Worked Example: Substitutions in a Minibinder Against a DUF304 Domain

The target is a DUF304 domain-containing protein from Bifidobacterium.

Target sequence: MNDQPLMDAGDIRLYANRVEMDSGFIFRKTNVYYYSDFYSINISGRWLTIKKSAMKNAVMLQFRNKKQAQEALSIINAHKV

Starting design, a minibinder: HLSIQQQKAALKERVDELYKKGKISKRFYDMYIRLYKASNLLNAALDVAEELKEIPDEEFDKLSDSEIALSKQLVDIAQIVIEEHNNQ

Here is the predicted structure of the unmutated complex.
Amino acid sequence: MNDQPLMDAGDIRLYANRVEMDSGFIFRKTNVYYYSDFYSINISGRWLTIKKSAMKNAVMLQFRNKKQAQEALSIINAHKV
Amino acid sequence: HLSIQQQKAALKERVDELYKKGKISKRFYDMYIRLYKASNLLNAALDVAEELKEIPDEEFDKLSDSEIALSKQLVDIAQIVIEEHNNQ
Repeated sequence: MNDQPLMDAGDIRLYANRVEMDSGFIFRKTNVYYYSDFYSINISGRWLTIKKSAMKNAVMLQFRNKKQAQEALSIINAHKV
Repeated sequence: HLSIQQQKAALKERVDELYKKGKISKRFYDMYIRLYKASNLLNAALDVAEELKEIPDEEFDKLSDSEIALSKQLVDIAQIVIEEHNNQ
């Protein structure tokens, strides 16, 4: 990676065009979700719920608190095309 | 990469230890147990994710470090399961 995240919440990092989420317990991997693929984004408390299509189950992003979730939503909305 | 079943098994030893030591509440232990014992992993993952969403922010801020870490691990497992389903 040659860029720095706009928001770094540890396991969840937001860049200009994507969010990266680390998953797994013993052998971790980074999942990449591009904002251009998002069908819908909903916020509820400290959670952002992202659907990549009307028919797929949501991708769930758990932030530490509502402020972080709101900041993340603002970043995504500002960069979603 | 380890399968979802392998990740659940590795987490079980940690979760059992934390519960025996009083580091996590029964609520969090039971959420893990629902995933561990699930016959329908997708349904259990969605159920656990919904229960995690029901925890108010004020209550979540009061959780122990171990409970916060476990909540993240439960979300990780659920995300893997959901992503595998979405790729079918």

Every structure and every outcome below is computed, not measured, so experiments could show different effects on binding.

1. The first mutant carries S71N, in helix 5 of the binder. It scores level with the starting design, which therefore stays the best design so far. S71 makes only a light contact with target Q62, and N71 does much the same, although the binder as a whole settles differently on the target. Both side chains are small, polar and uncharged, which may be why the exchange matters so little.

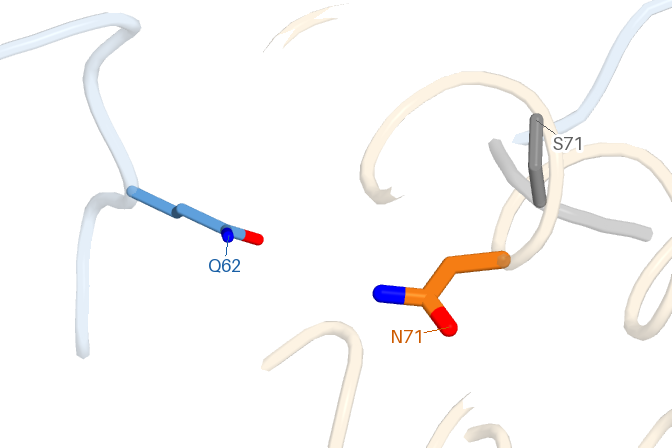
S71N in close-up, with the old side chain in gray, the new one in orange and target residue Q62 in blue; the old binder is laid onto the new pose. The close-ups each come from a single predicted structure, whose polar contacts are dashed; the description keeps to bonds found in a majority of the models.

2. The next substitution is I55V, in the loop that follows helix 3. The calculation neither favors nor disfavors it, and I55 is kept. In the best design so far, the backbone of I55 hydrogen-bonds to target R46; V55 keeps only a slight contact there. Elsewhere, the D76 side chain gains a hydrogen bond to the backbone of target G24, while L2 loses its contact with F27 and E83 its packing against Y33. These gains and losses may roughly cancel.

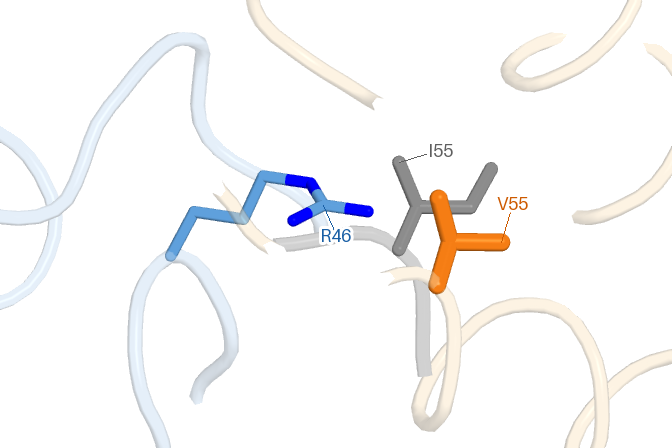
I55V in close-up, with target residue R46.

3. H1M changes the first residue of the binder, in the loop before helix 1. The mutant is predicted to bind about as well as the best design so far, and H1 is retained. H1 only grazes target F27, and M1 has no lasting contact with the target at all. Some packing is also lost further away: L2 from F27, V75 from Q62 and Q79 from M21. A residue that contributes so little at the start probably has little to lose.

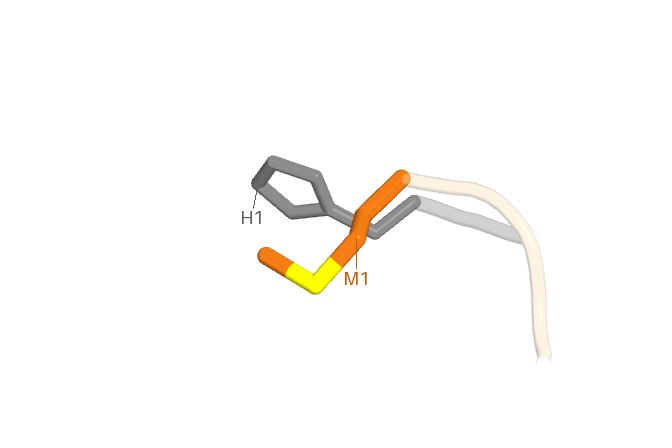
H1M in close-up, with the old binder laid onto the new pose and no target residue close enough to be drawn.

4. L11V shortens a nonpolar side chain in helix 1. Its predicted effect on the complex is close to nil, so L11 stays. L11 packs against target F25, whereas V11 makes only light contacts with F25, I26 and F27. Its neighbors move in: A10 now meets F27, and both R14 and L18 rest against F25. Contacts of L2 with I26, V75 with Q62 and Q79 with M21 disappear. The new packing around F25 may make up for what the smaller side chain gives away.

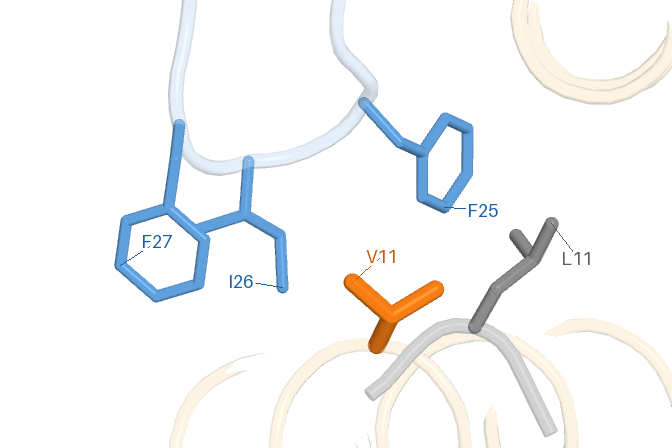
L11V in close-up, with target residues F25, I26 and F27.

5. K72R, in helix 5, exchanges one positively charged side chain for another. The mutant scores neither clearly above nor clearly below the best design so far, and K72 remains. K72 lies near target D11 and Q62 without holding either firmly; R72 packs against D11 and forms a salt bridge with it. N86 also gains a hydrogen bond to N57. Against this, V75 loses Q62, Q79 loses M21 and E83 loses its packing on Y33. The new salt bridge may simply be offset by these losses.

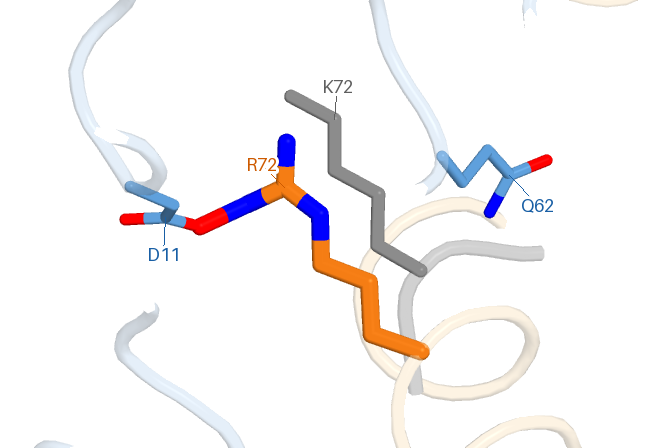
K72R in close-up, with target residues D11 and Q62.

6. I80S puts a small polar side chain in place of a larger nonpolar one in helix 5. The calculation finds no real difference, and I80 is kept. I80 has only slight contact with target S23 and G24, and S80 has none that lasts. The mutant also loses the packing of L2 on I26, V75 on Q62 and E83 on Y33. Because I80 leans so lightly on the target, its nonpolar character may count for little in binding.

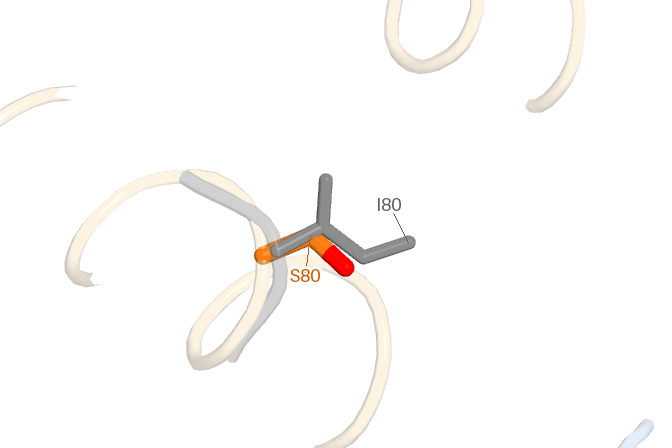
I80S in close-up, with the old binder laid onto the new pose and no target residue close enough to be drawn.

7. A10S adds a hydroxyl group to a small residue in helix 1. The result is again a near tie with the best design so far, and A10 stays. A10 packs against target F25 and I26, but S10 keeps no steady contact with the target, and the binder adopts a different placement. The contacts by themselves would suggest a loss, so they do not explain the tie.

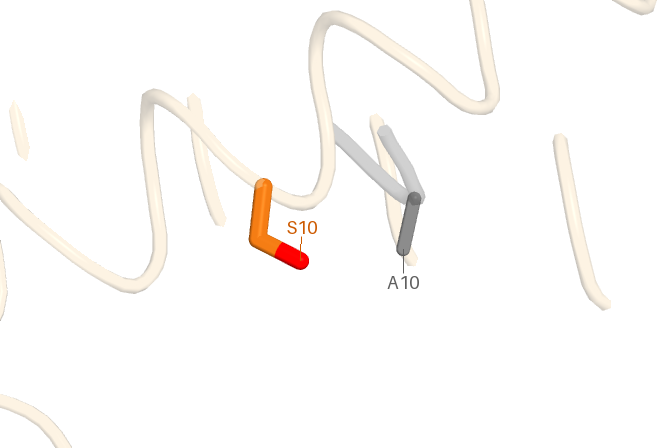
A10S in close-up, with the old binder laid onto the new pose and no target residue close enough to be drawn.

8. Q79E, in helix 5, replaces a neutral amide with a negatively charged acid of similar size. It is predicted to destabilize the complex, so Q79 is retained. Q79 packs against target M21, V59 and M60, and its side chain hydrogen-bonds to the backbone of M60. With E79 the model no longer settles on a reliable placement of the binder, so the new contacts cannot be read. Since size hardly changes, the added charge is the likelier cause.

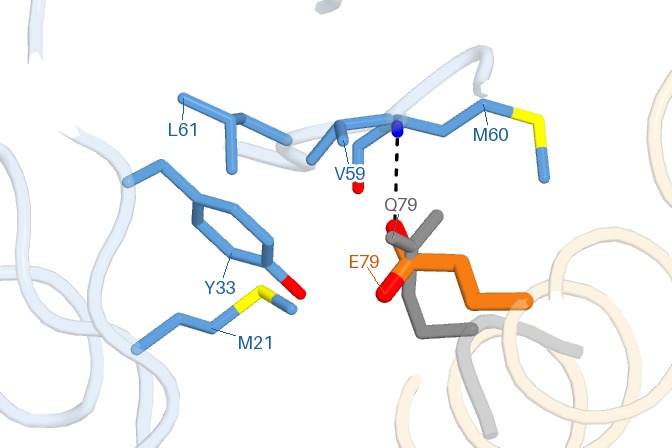
Q79E in close-up, with target residues M21, Y33, V59, M60 and L61.

9. L11P returns to helix 1, at the position already tested with valine. This mutant too comes out roughly equal to the best design so far, and L11 is kept. L11 packs against target F25; P11 makes no lasting contact. Proline usually fits poorly within a helix, so a penalty might be expected, yet none is computed. Together with L11V, this suggests that the leucine's contact with F25 is not decisive.

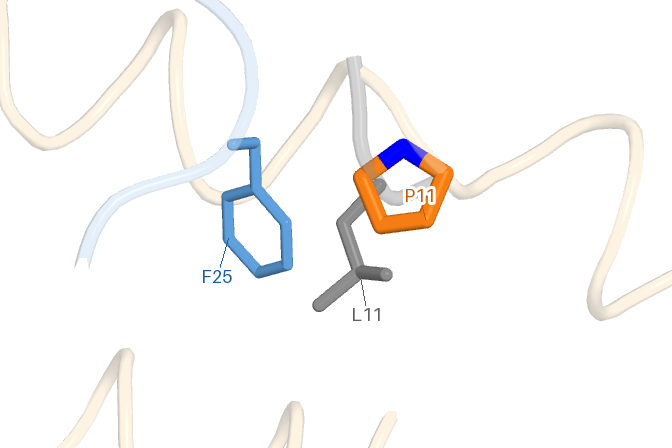
L11P in close-up, with target residue F25.

10. S71R revisits the position of S71N, this time with a long, positively charged side chain. The substitution is computed to be unfavorable, and S71 stays. S71 touches target Q62 only lightly. With R71 there is no trustworthy placement of the binder, and so no contacts to compare. Asparagine is tolerated here, so the bulk or the charge of arginine, or both, may be the difficulty.

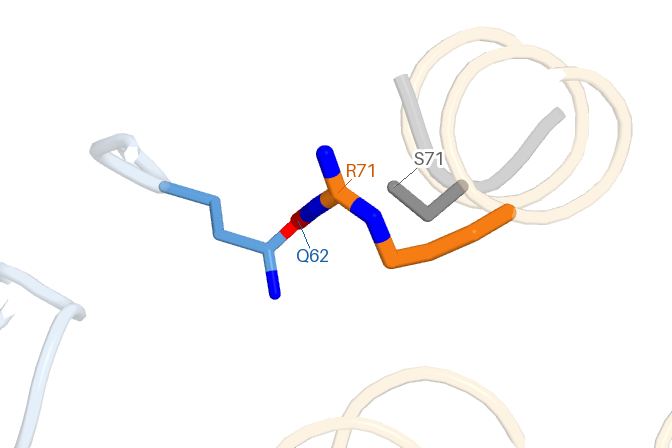
S71R in close-up, with target residue Q62.

11. K53M, in helix 3, trades a charged side chain for a nonpolar one. The mutant scores above the best design so far and replaces it, so M53 is carried forward. K53 packs against target W47 alone, while M53 reaches W47, T49 and M60. Around it, L46 gains packing on N57, F60 gains W47, and the D57 backbone hydrogen-bonds to R46. The backbone bonds of L52 and I55 to R46 are lost, as is the contact of L2 with F27. A nonpolar side chain probably suits the surface formed by W47 and M60 better than a charged one.

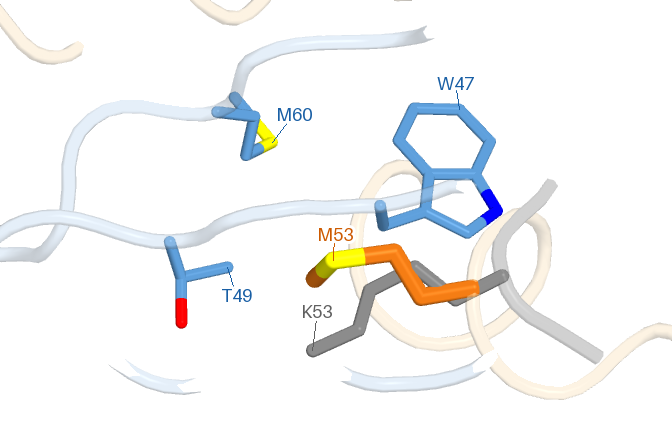
K53M in close-up, with target residues W47, T49 and M60.

12. E83L, in helix 5, is tested on the design that now contains M53. It is disfavored by the calculation, and E83 remains. E83 hydrogen-bonds to target Y33 and packs against it; L83 has only slight contact with Y33 and A58. Packing is also lost between L2 and I26, L46 and N57, and F60 and W47. Leucine cannot form a side-chain hydrogen bond, and losing the one to Y33 may account for part of the drop.

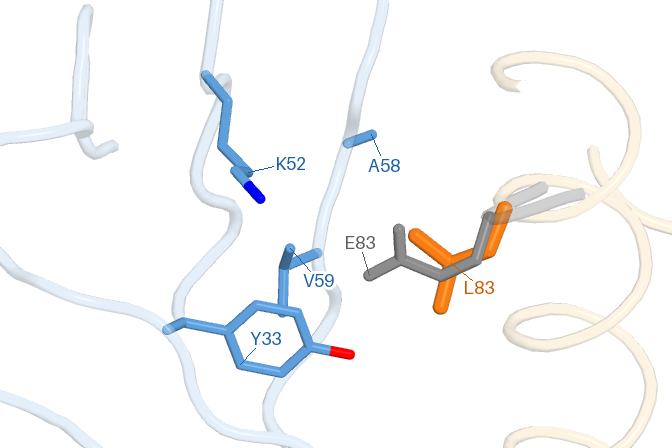
E83L in close-up, with target residues Y33, K52, A58 and V59.

13. L52F places an aromatic ring in helix 3, next to M53. The mutant scores far below the best design so far, and L52 is kept. L52 packs against target W47. With F52 the model finds no dependable placement of the binder, so its contacts cannot be compared. Both residues are nonpolar, which points to the larger size of phenylalanine as the probable problem.

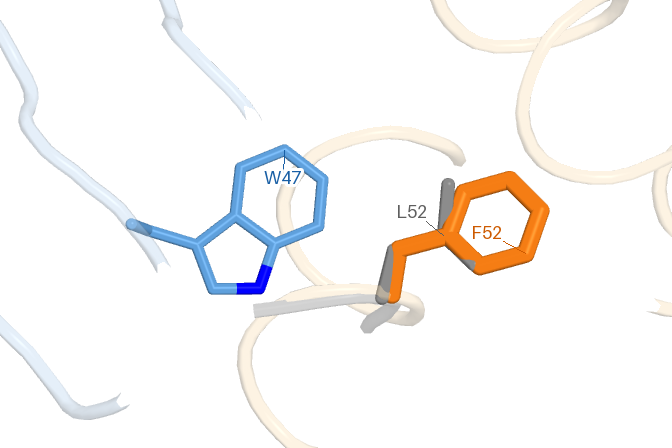
L52F in close-up, with target residue W47.

14. Q79N goes back to the position of Q79E, now keeping the amide but shortening the side chain. It is predicted to stabilize the complex by a large margin, and N79 joins M53 in the best design so far. Before the change, Q79 packs against target M21 and V59 and hydrogen-bonds to Y33 and to the backbone of M60. N79 keeps V59 and the bond to the M60 backbone but gives up M21 and Y33. E83 gains packing on V59, while L2 loses I26 and N86 loses its packing on N57. The shorter amide may fit better here, but the contacts do not explain so large a gain.

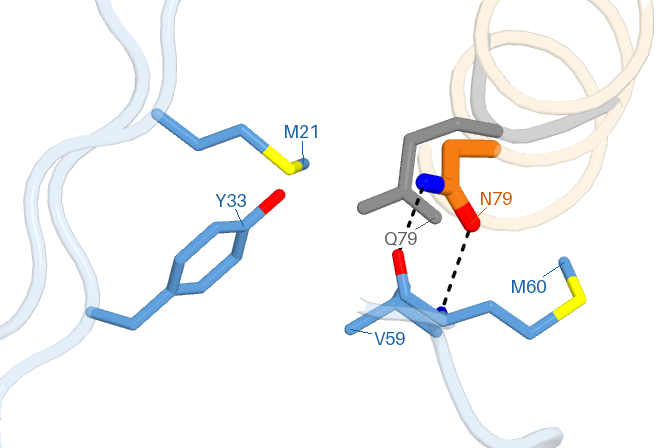
Q79N in close-up, with target residues M21, Y33, V59 and M60.

15. L42I, in helix 3, swaps one nonpolar side chain for another of the same size. The calculation rates the two as equivalent, and L42 stays. Both residues make the same slight contact with target N57. Such a minor change at a lightly used position plausibly has little effect.

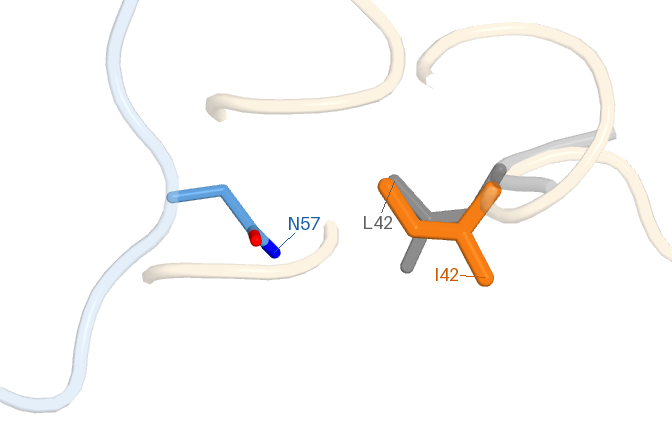
L42I in close-up, with target residue N57.

16. D61E, in helix 4, lengthens an acidic side chain without changing its charge. This mutant scores below the best design so far, so D61 is retained. D61 forms a salt bridge with target R46, whereas E61 has no steady contact. Other bonds to R46 appear, from the backbones of L52 and I55 and from the D57 side chain to the R46 backbone, but the D57 backbone bond is lost, and so is the packing of F60 on W47. The charge is unchanged, so the length of the side chain seems to matter.

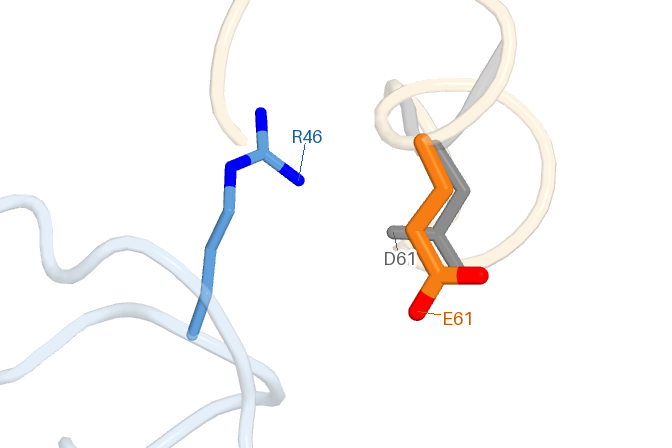
D61E in close-up, with target residue R46.

The overall best is the starting design with K53M + Q79N, predicted to be far better than the start.

Final design: HLSIQQQKAALKERVDELYKKGKISKRFYDMYIRLYKASNLLNAALDVAEELMEIPDEEFDKLSDSEIALSKQLVDIANIVIEEHNNQ

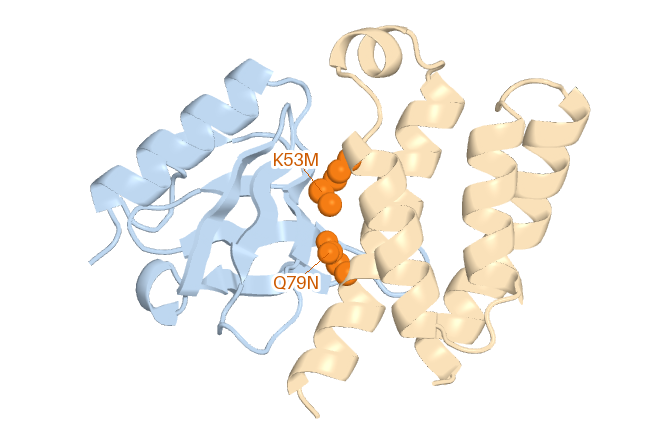
The whole final complex, with the target in pale blue, the binder in pale orange and the side chains that differ from the start shown as orange spheres.

What this target wants from a binder, as far as the predictions go, is a nonpolar surface edged with well-placed polar groups. Facing target W47, T49 and M60, they favor methionine over lysine at position 53, and leucine over the bulkier phenylalanine at position 52. At position 79, near V59 and M60, they favor a neutral amide, the shorter asparagine most of all, and disfavor the acid; glutamate, however, was tried only before M53 was in place.

Polar partners need the right shape as well as the right charge. Aspartate at 61 suits R46 better than glutamate does, and glutamate at 83 suits Y33 better than leucine. Position 71, beside Q62, accepts serine or asparagine but not arginine.

The substitutions tried at positions 1, 10, 11, 42, 55, 72 and 80 change little, even where a contact is lost or a salt bridge gained. D57, F60, D76 and N86 also touch the target in the final model, but they were never varied, so their importance remains untested. For a new design, the predictions favor nonpolar side chains of moderate size against W47 and M60, an acid that reaches R46, and no added charge near M60 or Q62.